The binder covered a largely helical surface of the regulatory protein RecX, where lysines and arginines surround a few aromatic side chains. It was an 88-residue minibinder that made most of its contacts through its third helix.

Target sequence: MEEKKLNEAYEKTYFKMLNFVSYRLRSEKEVLDRLEKYLSKFSLPKDSSDSVKSKVLSKLEDDGYLNDVKFASSYVKGLIFSNKPVSNMKIFQFLLKRGVSKEVIMNVLSSDLPSDFLLKNALKEGEKKKNSLRDVNPYTLKRKLLDYLYKKGYPSEVIHSVIDSLL

Starting binder sequence: GKTKEELYAEFEAKVAEIVAAGSVTLADVKTLIKLYKAIKKAAKAEGLDDDDDVDKAEIITEDLIQLYVDENDLSDSVYKALVAELNA

A model of the two together, with the target as the first chain:
């Protein structure tokens, strides 16, 4: 009957969503986008599709899978533990692209990052880039380092500090 | 031909190889896309509707495509092109 068809859509969609969320932490936007993709395959009327969507979302929320703070914090902590150099601007852009609100991003950046994070990362990336540049005069090296660090998202003040330190 | 189960085992072995290597290459991505398509084809031929391994292979391949794009500072258009190849 019609109700059996809706319940089947709910169960199949929820199970597929569990597979999606269990492989890694997902942003709320990622969860919503994937849910929409899965529901589109059932060819349901809009009212029925919206009903199933709401039921699946409610269950995922109750199970703790809709948490952008946890998503953003885990991403930042992973960068710190892996010692992977990245600018605050690149972190901001990555999280914003995944649908995390500016407020959540700013809170995570302020609470989870060490105070010397930006300068240490810029020095790491600058030194690595400097060591890969061979057979260049000092002016060319400075311009290539400046361009490189600028493209990596470091602010001008930090870039100049790095250049002064390495050259 | 190989069964869906055999192909998914190859897929899992390839993922384990990538995890052990600590990085993902374009060749890895192309291999996973090929395996996913073979898994999907085999599942269809075996009458396996909404097969769980097909869904898992899609999710894992998309995640590894994203990782490849991120680690190499590639654009969103590269990500979309590889996912389009996956869905072709």
């Amino acid at each position: 009957m019609e109700e059996k068809k809706l319940n089947e859509a709910y169960e199949k969609t929820y199970f597929k969503m569990l597979n999606f969320v269990s492989y890694r932490l997902r942003s709320e936007k990622e969860v919503l986008d994937r849910l929409e993709k899965y529901l589109s395959k059932f060819s349901l009327p809009k009212d029925s599709s919206d009903s199933v969507k709401s039921k699946v979302l409610s269950k995922l929320e109750d199970d703790g899978y809709l948490n952008d703070v946890k998503f953003a914090s885990s991403y930042v902590k992973g960068l710190i533990f892996s010692n992977k150099p990245v600018s605050n601007m690149k972190i901001f852009q990555f999280l914003l692209k995944r649908g995390v609100s500016k407020e959540v991003i700013m809170n995570v950046l302020s609470s989870d990052l060490p105070s010397d994070f930006l300068l240490k990362n810029a020095l790491k990336e600058g030194e690595k880039k400097k060591n890969s540049l061979r057979d260049v005069n000092p002016y060319t090296l400075k311009r290539k380092l400046l361009d490189y660090l600028y493209k990596k998202g470091y602010p001008s003040e930090v870039i100049h500090s790095v250049i002064d330190s390495l050259l | 031909g190989k069964t869906k189960e055999e192909l998914y085992a190859e897929f899992e072995a390839k993922v384990a190889e990538i995890v052990a290597a600590g990085s993902v290459t374009l060749a890895d991505v192309k291999t996973l896309i090929k395996l996913y398509k073979a898994i999907k084809k085999a599942a269809k031929a075996e009458g396996l509707d909404d097969d769980d391994d097909v869904d898992k292979a899609e999710i894992i391949t998309e995640d590894l495509i994203q990782l490849y794009v991120d680690e190499n500072d590639l654009s969103d258009s590269v990500y979309k092109a590889l996912v389009a190849e996956l869905n072709a």

All structures and effects on binding reported here came from computation, not experiment. Each trial made one edit to the best binder so far, called the parent.

The first trial put arginine in place of the binder's Glu62, which formed salt bridges with target Arg34 and Lys37. Under this variant, the predicted interaction was essentially unaffected, and the parent was kept. The arginine sat near like charges, but binder Asp55 took up a salt bridge with Arg34 and binder Asp50 gained one with target Lys16, which may have compensated.

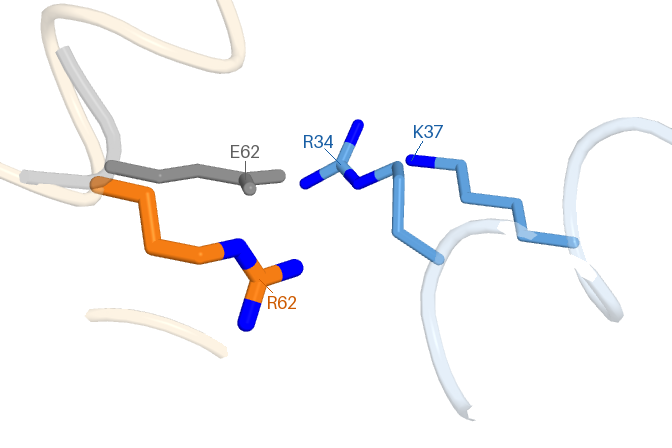
Arginine in place of Glu62 beside target Arg34 and Lys37, with the old side chain gray, the new one orange and target residues blue. Throughout, dashed lines are the polar contacts of just the one model drawn; the text follows the consensus of the predictions, so the two can differ.

Glutamine was tried in place of the binder's Asp63, which paired with target Arg24 and Arg26. Here the edit lowered predicted binding sharply. No reliable bound arrangement emerged, suggesting that a carboxylate between these loop arginines helped anchor the helix.

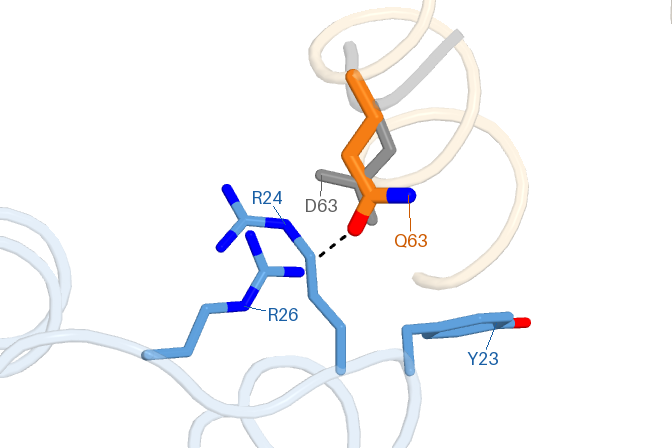
Glutamine in place of Asp63, with target Tyr23, Arg24 and Arg26.

Glutamate was put in place of the binder's Gln66, which only grazed target Arg98. Modelled in complex, this variant was seemingly a stronger binder, and it became the parent. Glu66 formed salt bridges with target Arg24 and Arg98, an attraction that apparently outweighed repulsion from the target's nearby Glu30.

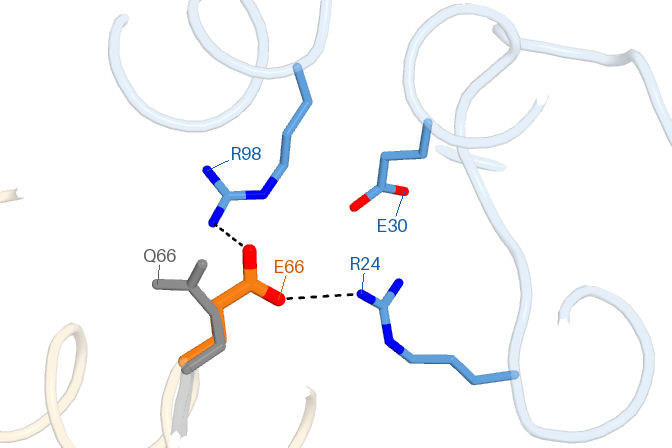
Glutamate in place of Gln66, with target Arg24, Glu30 and Arg98.

Glutamine in place of the binder's Glu62 revisited the side chain paired with target Arg34 and Lys37. Versus the parent, this variant was predicted to be the weaker binder. The amide scarcely reached either partner, and hydrogen bonds to target Asn19 were lost elsewhere. Since arginine had been tolerated here, loss of negative charge alone did not explain the result.

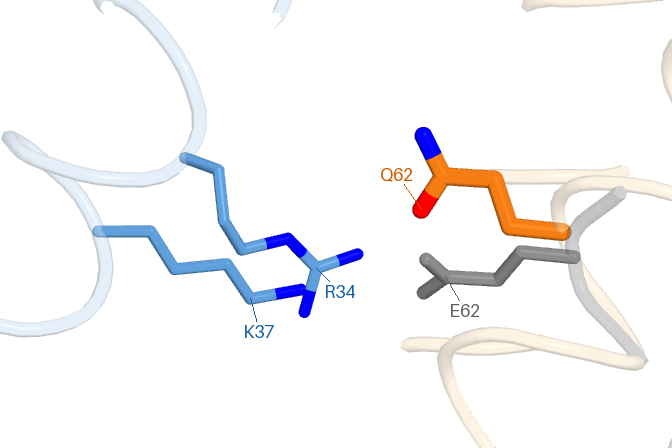
Glutamine in place of Glu62, with target Arg34 and Lys37.

Serine was evaluated in place of the binder's Glu66, which bridged target Arg24 and Arg98. The computed effect on binding was unfavorable. Serine retained a hydrogen bond to Arg98, probably a poor substitute for a longer, charged side chain.

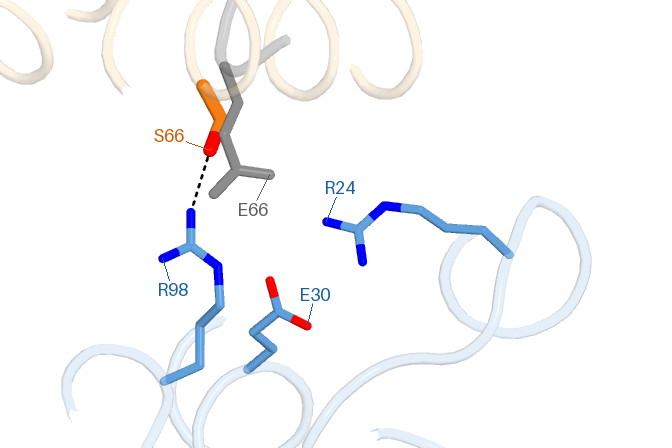
Serine in place of Glu66, with target Arg24, Glu30 and Arg98.

Glutamine went in place of the binder's Ile59, which rested against target Asn19 and Phe20. Under this variant, the modelled interaction was strongly disfavored. Glutamine lay against target Phe20 and Tyr23 and hydrogen-bonded to Arg26, while binder Asp55 lost its hydrogen bonds to target Asn19 and Tyr38. The aromatic patch seemed to suit isoleucine's compact, nonpolar shape better.

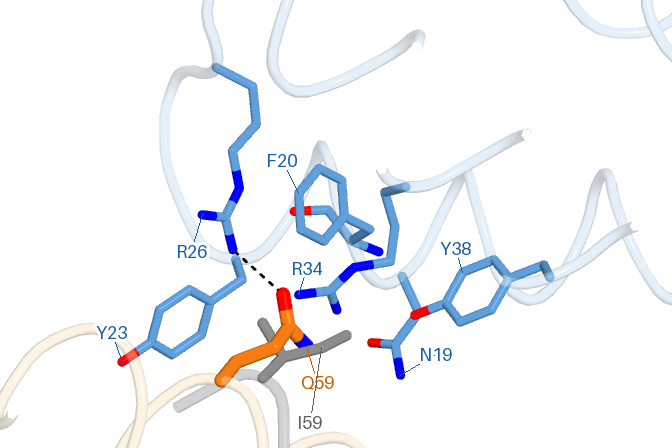
Glutamine in place of Ile59, with target Asn19, Phe20, Tyr23, Arg26, Arg34 and Tyr38.

Asparagine was tried in place of the binder's Asp55, which formed a salt bridge with target Lys16 and hydrogen bonds with Asn19 and Tyr38. Here the edit reduced predicted binding. Asparagine kept only marginal contact with Lys16. As the two side chains are similar in size, the missing charge was the likely cause.

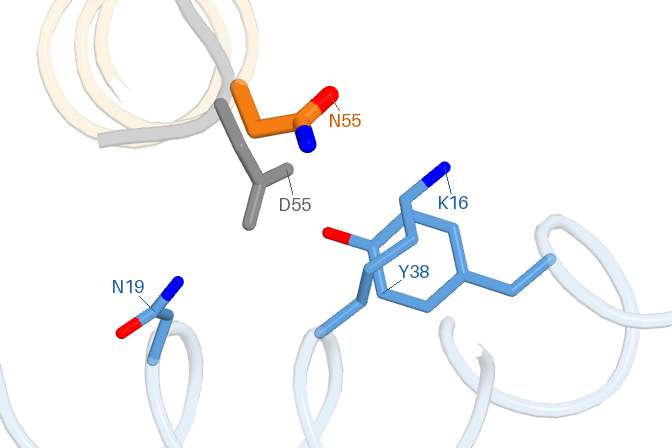
Asparagine in place of Asp55, with target Lys16, Asn19 and Tyr38.

Leucine was put in place of the binder's Ile59, the side chain against target Asn19 and Phe20. In the modelled complex, this variant appeared to be a much weaker binder. Leucine met target Phe20 and Tyr23, while binder Asp52 and Asp55 lost their hydrogen bonds to Asn19. Leucine is similarly hydrophobic but branches farther from the backbone, so shape probably mattered.

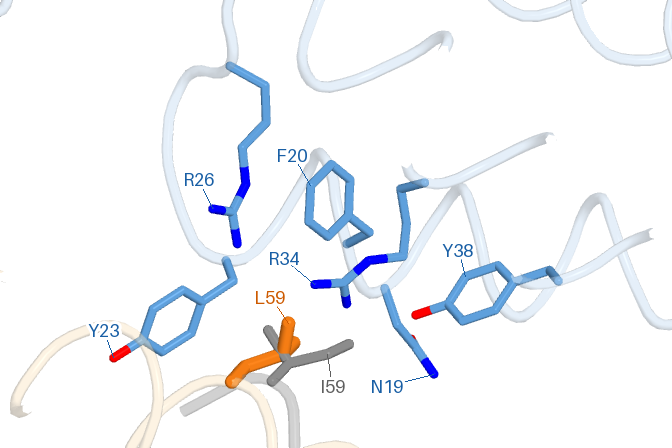
Leucine in place of Ile59, with target Asn19, Phe20, Tyr23, Arg26, Arg34 and Tyr38.

Serine was introduced in place of the binder's Asp55, the partner of target Lys16, Asn19 and Tyr38. Against the parent, the variant was expected to bind more weakly. Serine only brushed Asn19 and Tyr38. As with asparagine, binder Asp50 picked up Lys16, but this apparently could not replace a carboxylate at position 55.

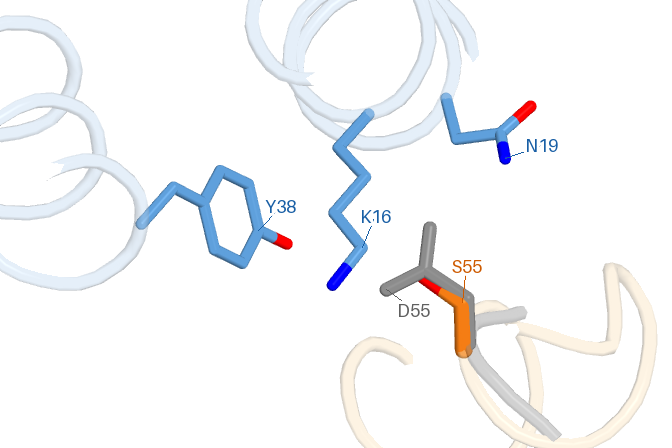
Serine in place of Asp55, with target Lys16, Asn19 and Tyr38.

Glutamine was evaluated in place of the binder's Glu71, which made only slight contact with target Lys84. The prediction for binding was unfavorable. Glutamine found no stable partner, and binder Asp63 no longer packed against target Arg24. Even a peripheral acid may have contributed longer-range attraction to this basic surface.

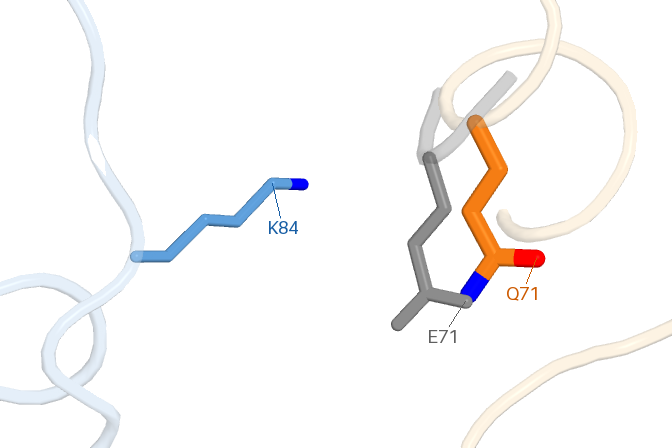
Glutamine in place of Glu71, with target Lys84.

Glutamate went in place of the binder's Lys56, which lay against target Asn19. Under this variant, the computed interaction was disfavored. Glutamate hydrogen-bonded to Asn19 and to target Tyr23, but binder Asp52 and Asp55 lost their own bonds to Asn19. The added acid may have disrupted an existing polar network.

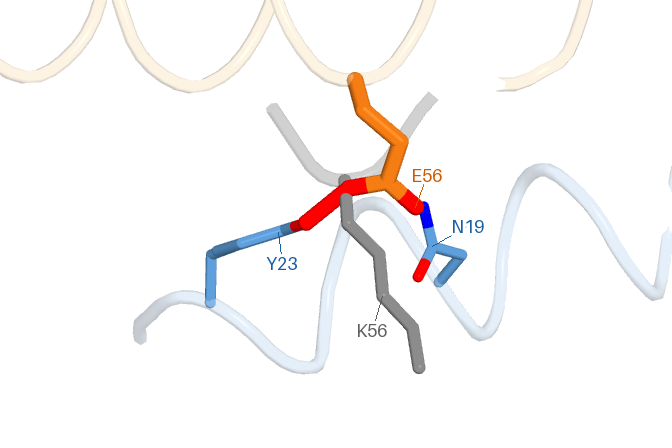
Glutamate in place of Lys56, with target Asn19 and Tyr23.

Phenylalanine was tried in place of the binder's Ile60, which leaned on target Tyr23. Here predicted binding fell. The ring still met Tyr23, while binder Asp55 lost its packing against target Lys16. The extra bulk may have nudged the helix, though the contacts offered no clear explanation.

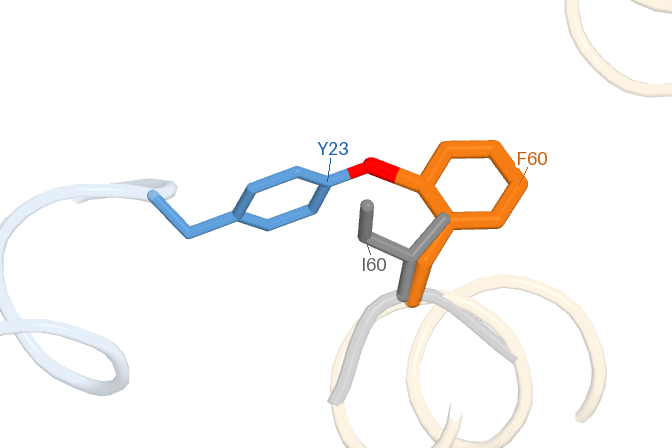
Phenylalanine in place of Ile60, with target Tyr23.

Aspartate was put in place of the binder's Leu67, which had no persistent contact with the target. Modelled in complex, this variant seemed a stronger binder, and it became the parent, retaining Glu66. Asp67 took over the salt bridge to target Arg24 from Glu66, and binder Asp55 lost its hydrogen bond to target Tyr38. A polar side chain probably suited these charged surroundings better than leucine.

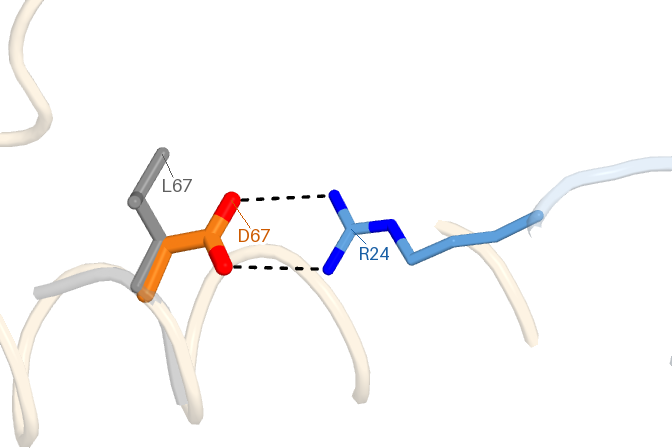
Aspartate in place of Leu67, with target Arg24.

Phenylalanine was introduced in place of the binder's Lys56, the neighbor of target Asn19. Versus the parent, this variant was predicted to be far weaker. The complex could not be modelled with confidence, leaving the cause uncertain, although a rigid ring may have fitted poorly where flexible lysine had lain.

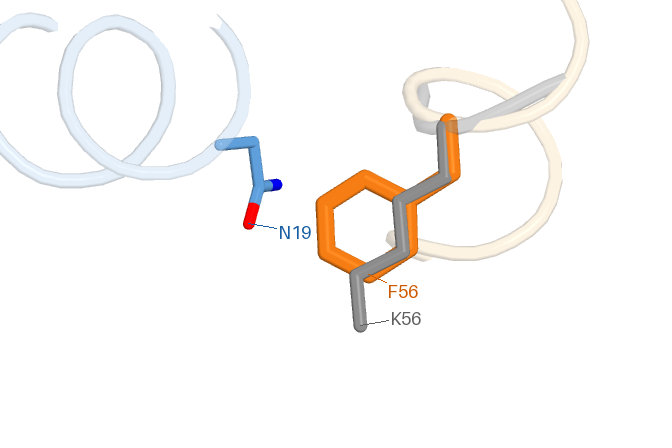
Phenylalanine in place of Lys56 beside target Asn19, with the variant superimposed on the parent's pose.

Glutamine was evaluated in place of the binder's Asp67, which paired with target Arg24. The computed effect on binding was about neutral, and Asp67 was retained. Glutamine made no lasting contact, but binder Glu66 resumed its salt bridge to Arg24. The earlier gain may therefore have owed more to replacing leucine with a polar residue than to that particular ion pair.

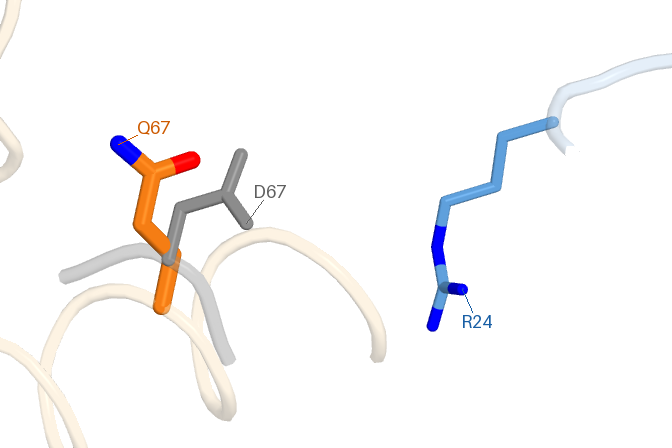
Glutamine in place of Asp67, with target Arg24.

Glutamate went in place of the binder's Asp63, which sat against target Tyr23 and formed salt bridges with Arg24 and Arg26. Under this variant, the predicted interaction was strongly disfavored. Glutamate kept the same contacts, and only the packing of binder Asp70 on target Phe94 was lost, which did not account for so large a drop. Together with the glutamine result, this suggested that the site required aspartate's short reach.

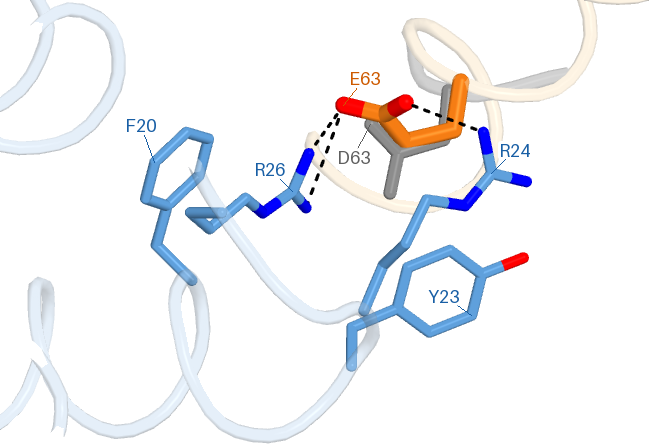
Glutamate in place of Asp63, with target Phe20, Tyr23, Arg24 and Arg26.

Threonine was tried in place of the binder's Ile59, which in this parent touched target Asn19, Phe20 and Tyr23. Here the edit lowered predicted binding. Threonine kept Phe20 and hydrogen-bonded to target Arg34, but lost Asn19 and Tyr23. It shares isoleucine's branching near the backbone, perhaps explaining a milder penalty than with leucine or glutamine, yet offers less nonpolar surface.

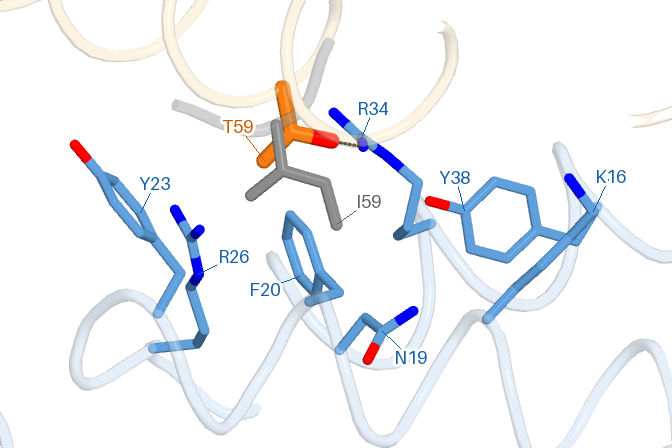
Threonine in place of Ile59, with target Lys16, Asn19, Phe20, Tyr23, Arg26, Arg34 and Tyr38.

The best design carried glutamate in place of Gln66 and aspartate in place of Leu67. It was predicted to bind far better than the starting design, with a confidently modelled interface.

Final binder sequence: GKTKEELYAEFEAKVAEIVAAGSVTLADVKTLIKLYKAIKKAAKAEGLDDDDDVDKAEIITEDLIEDYVDENDLSDSVYKALVAELNA

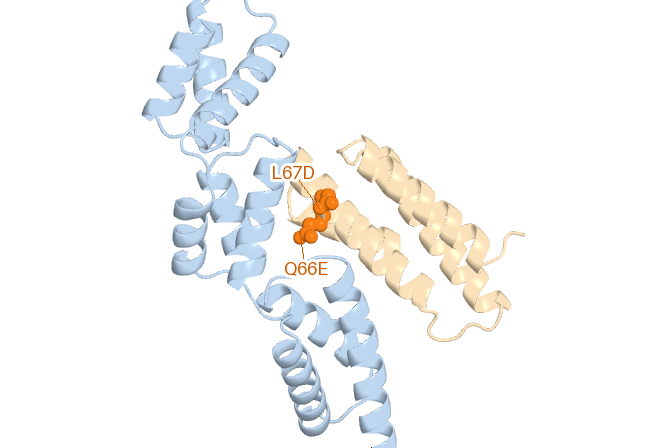
The final complex, with the target pale blue, the binder pale orange and side chains that differ from the start shown as orange spheres.

Overall, the predictions favored an acidic helix with a small, closely fitted hydrophobic center. That center called for binder Ile59 against target Asn19, Phe20 and Tyr23, flanked by Ile60 and Lys56. Around it, they favored aspartate specifically at binder position 63 for target Arg24 and Arg26, Asp55 for Lys16 and Asn19, and Glu66 for Arg98. Binder position 62, facing target Arg34 and Lys37, accepted glutamate or arginine, and position 67 accepted aspartate or glutamine. Outlying salt bridges, including those from binder Asp50, Asp70, Asp73 and Asp76, were not tested by edits. The predictions argued against reshaping Ile59, lengthening Asp63, placing phenylalanine at 56 or 60, adding an acid at 56, keeping leucine at 67, or neutralizing the binder's acids at 55, 62, 63, 66 and 71.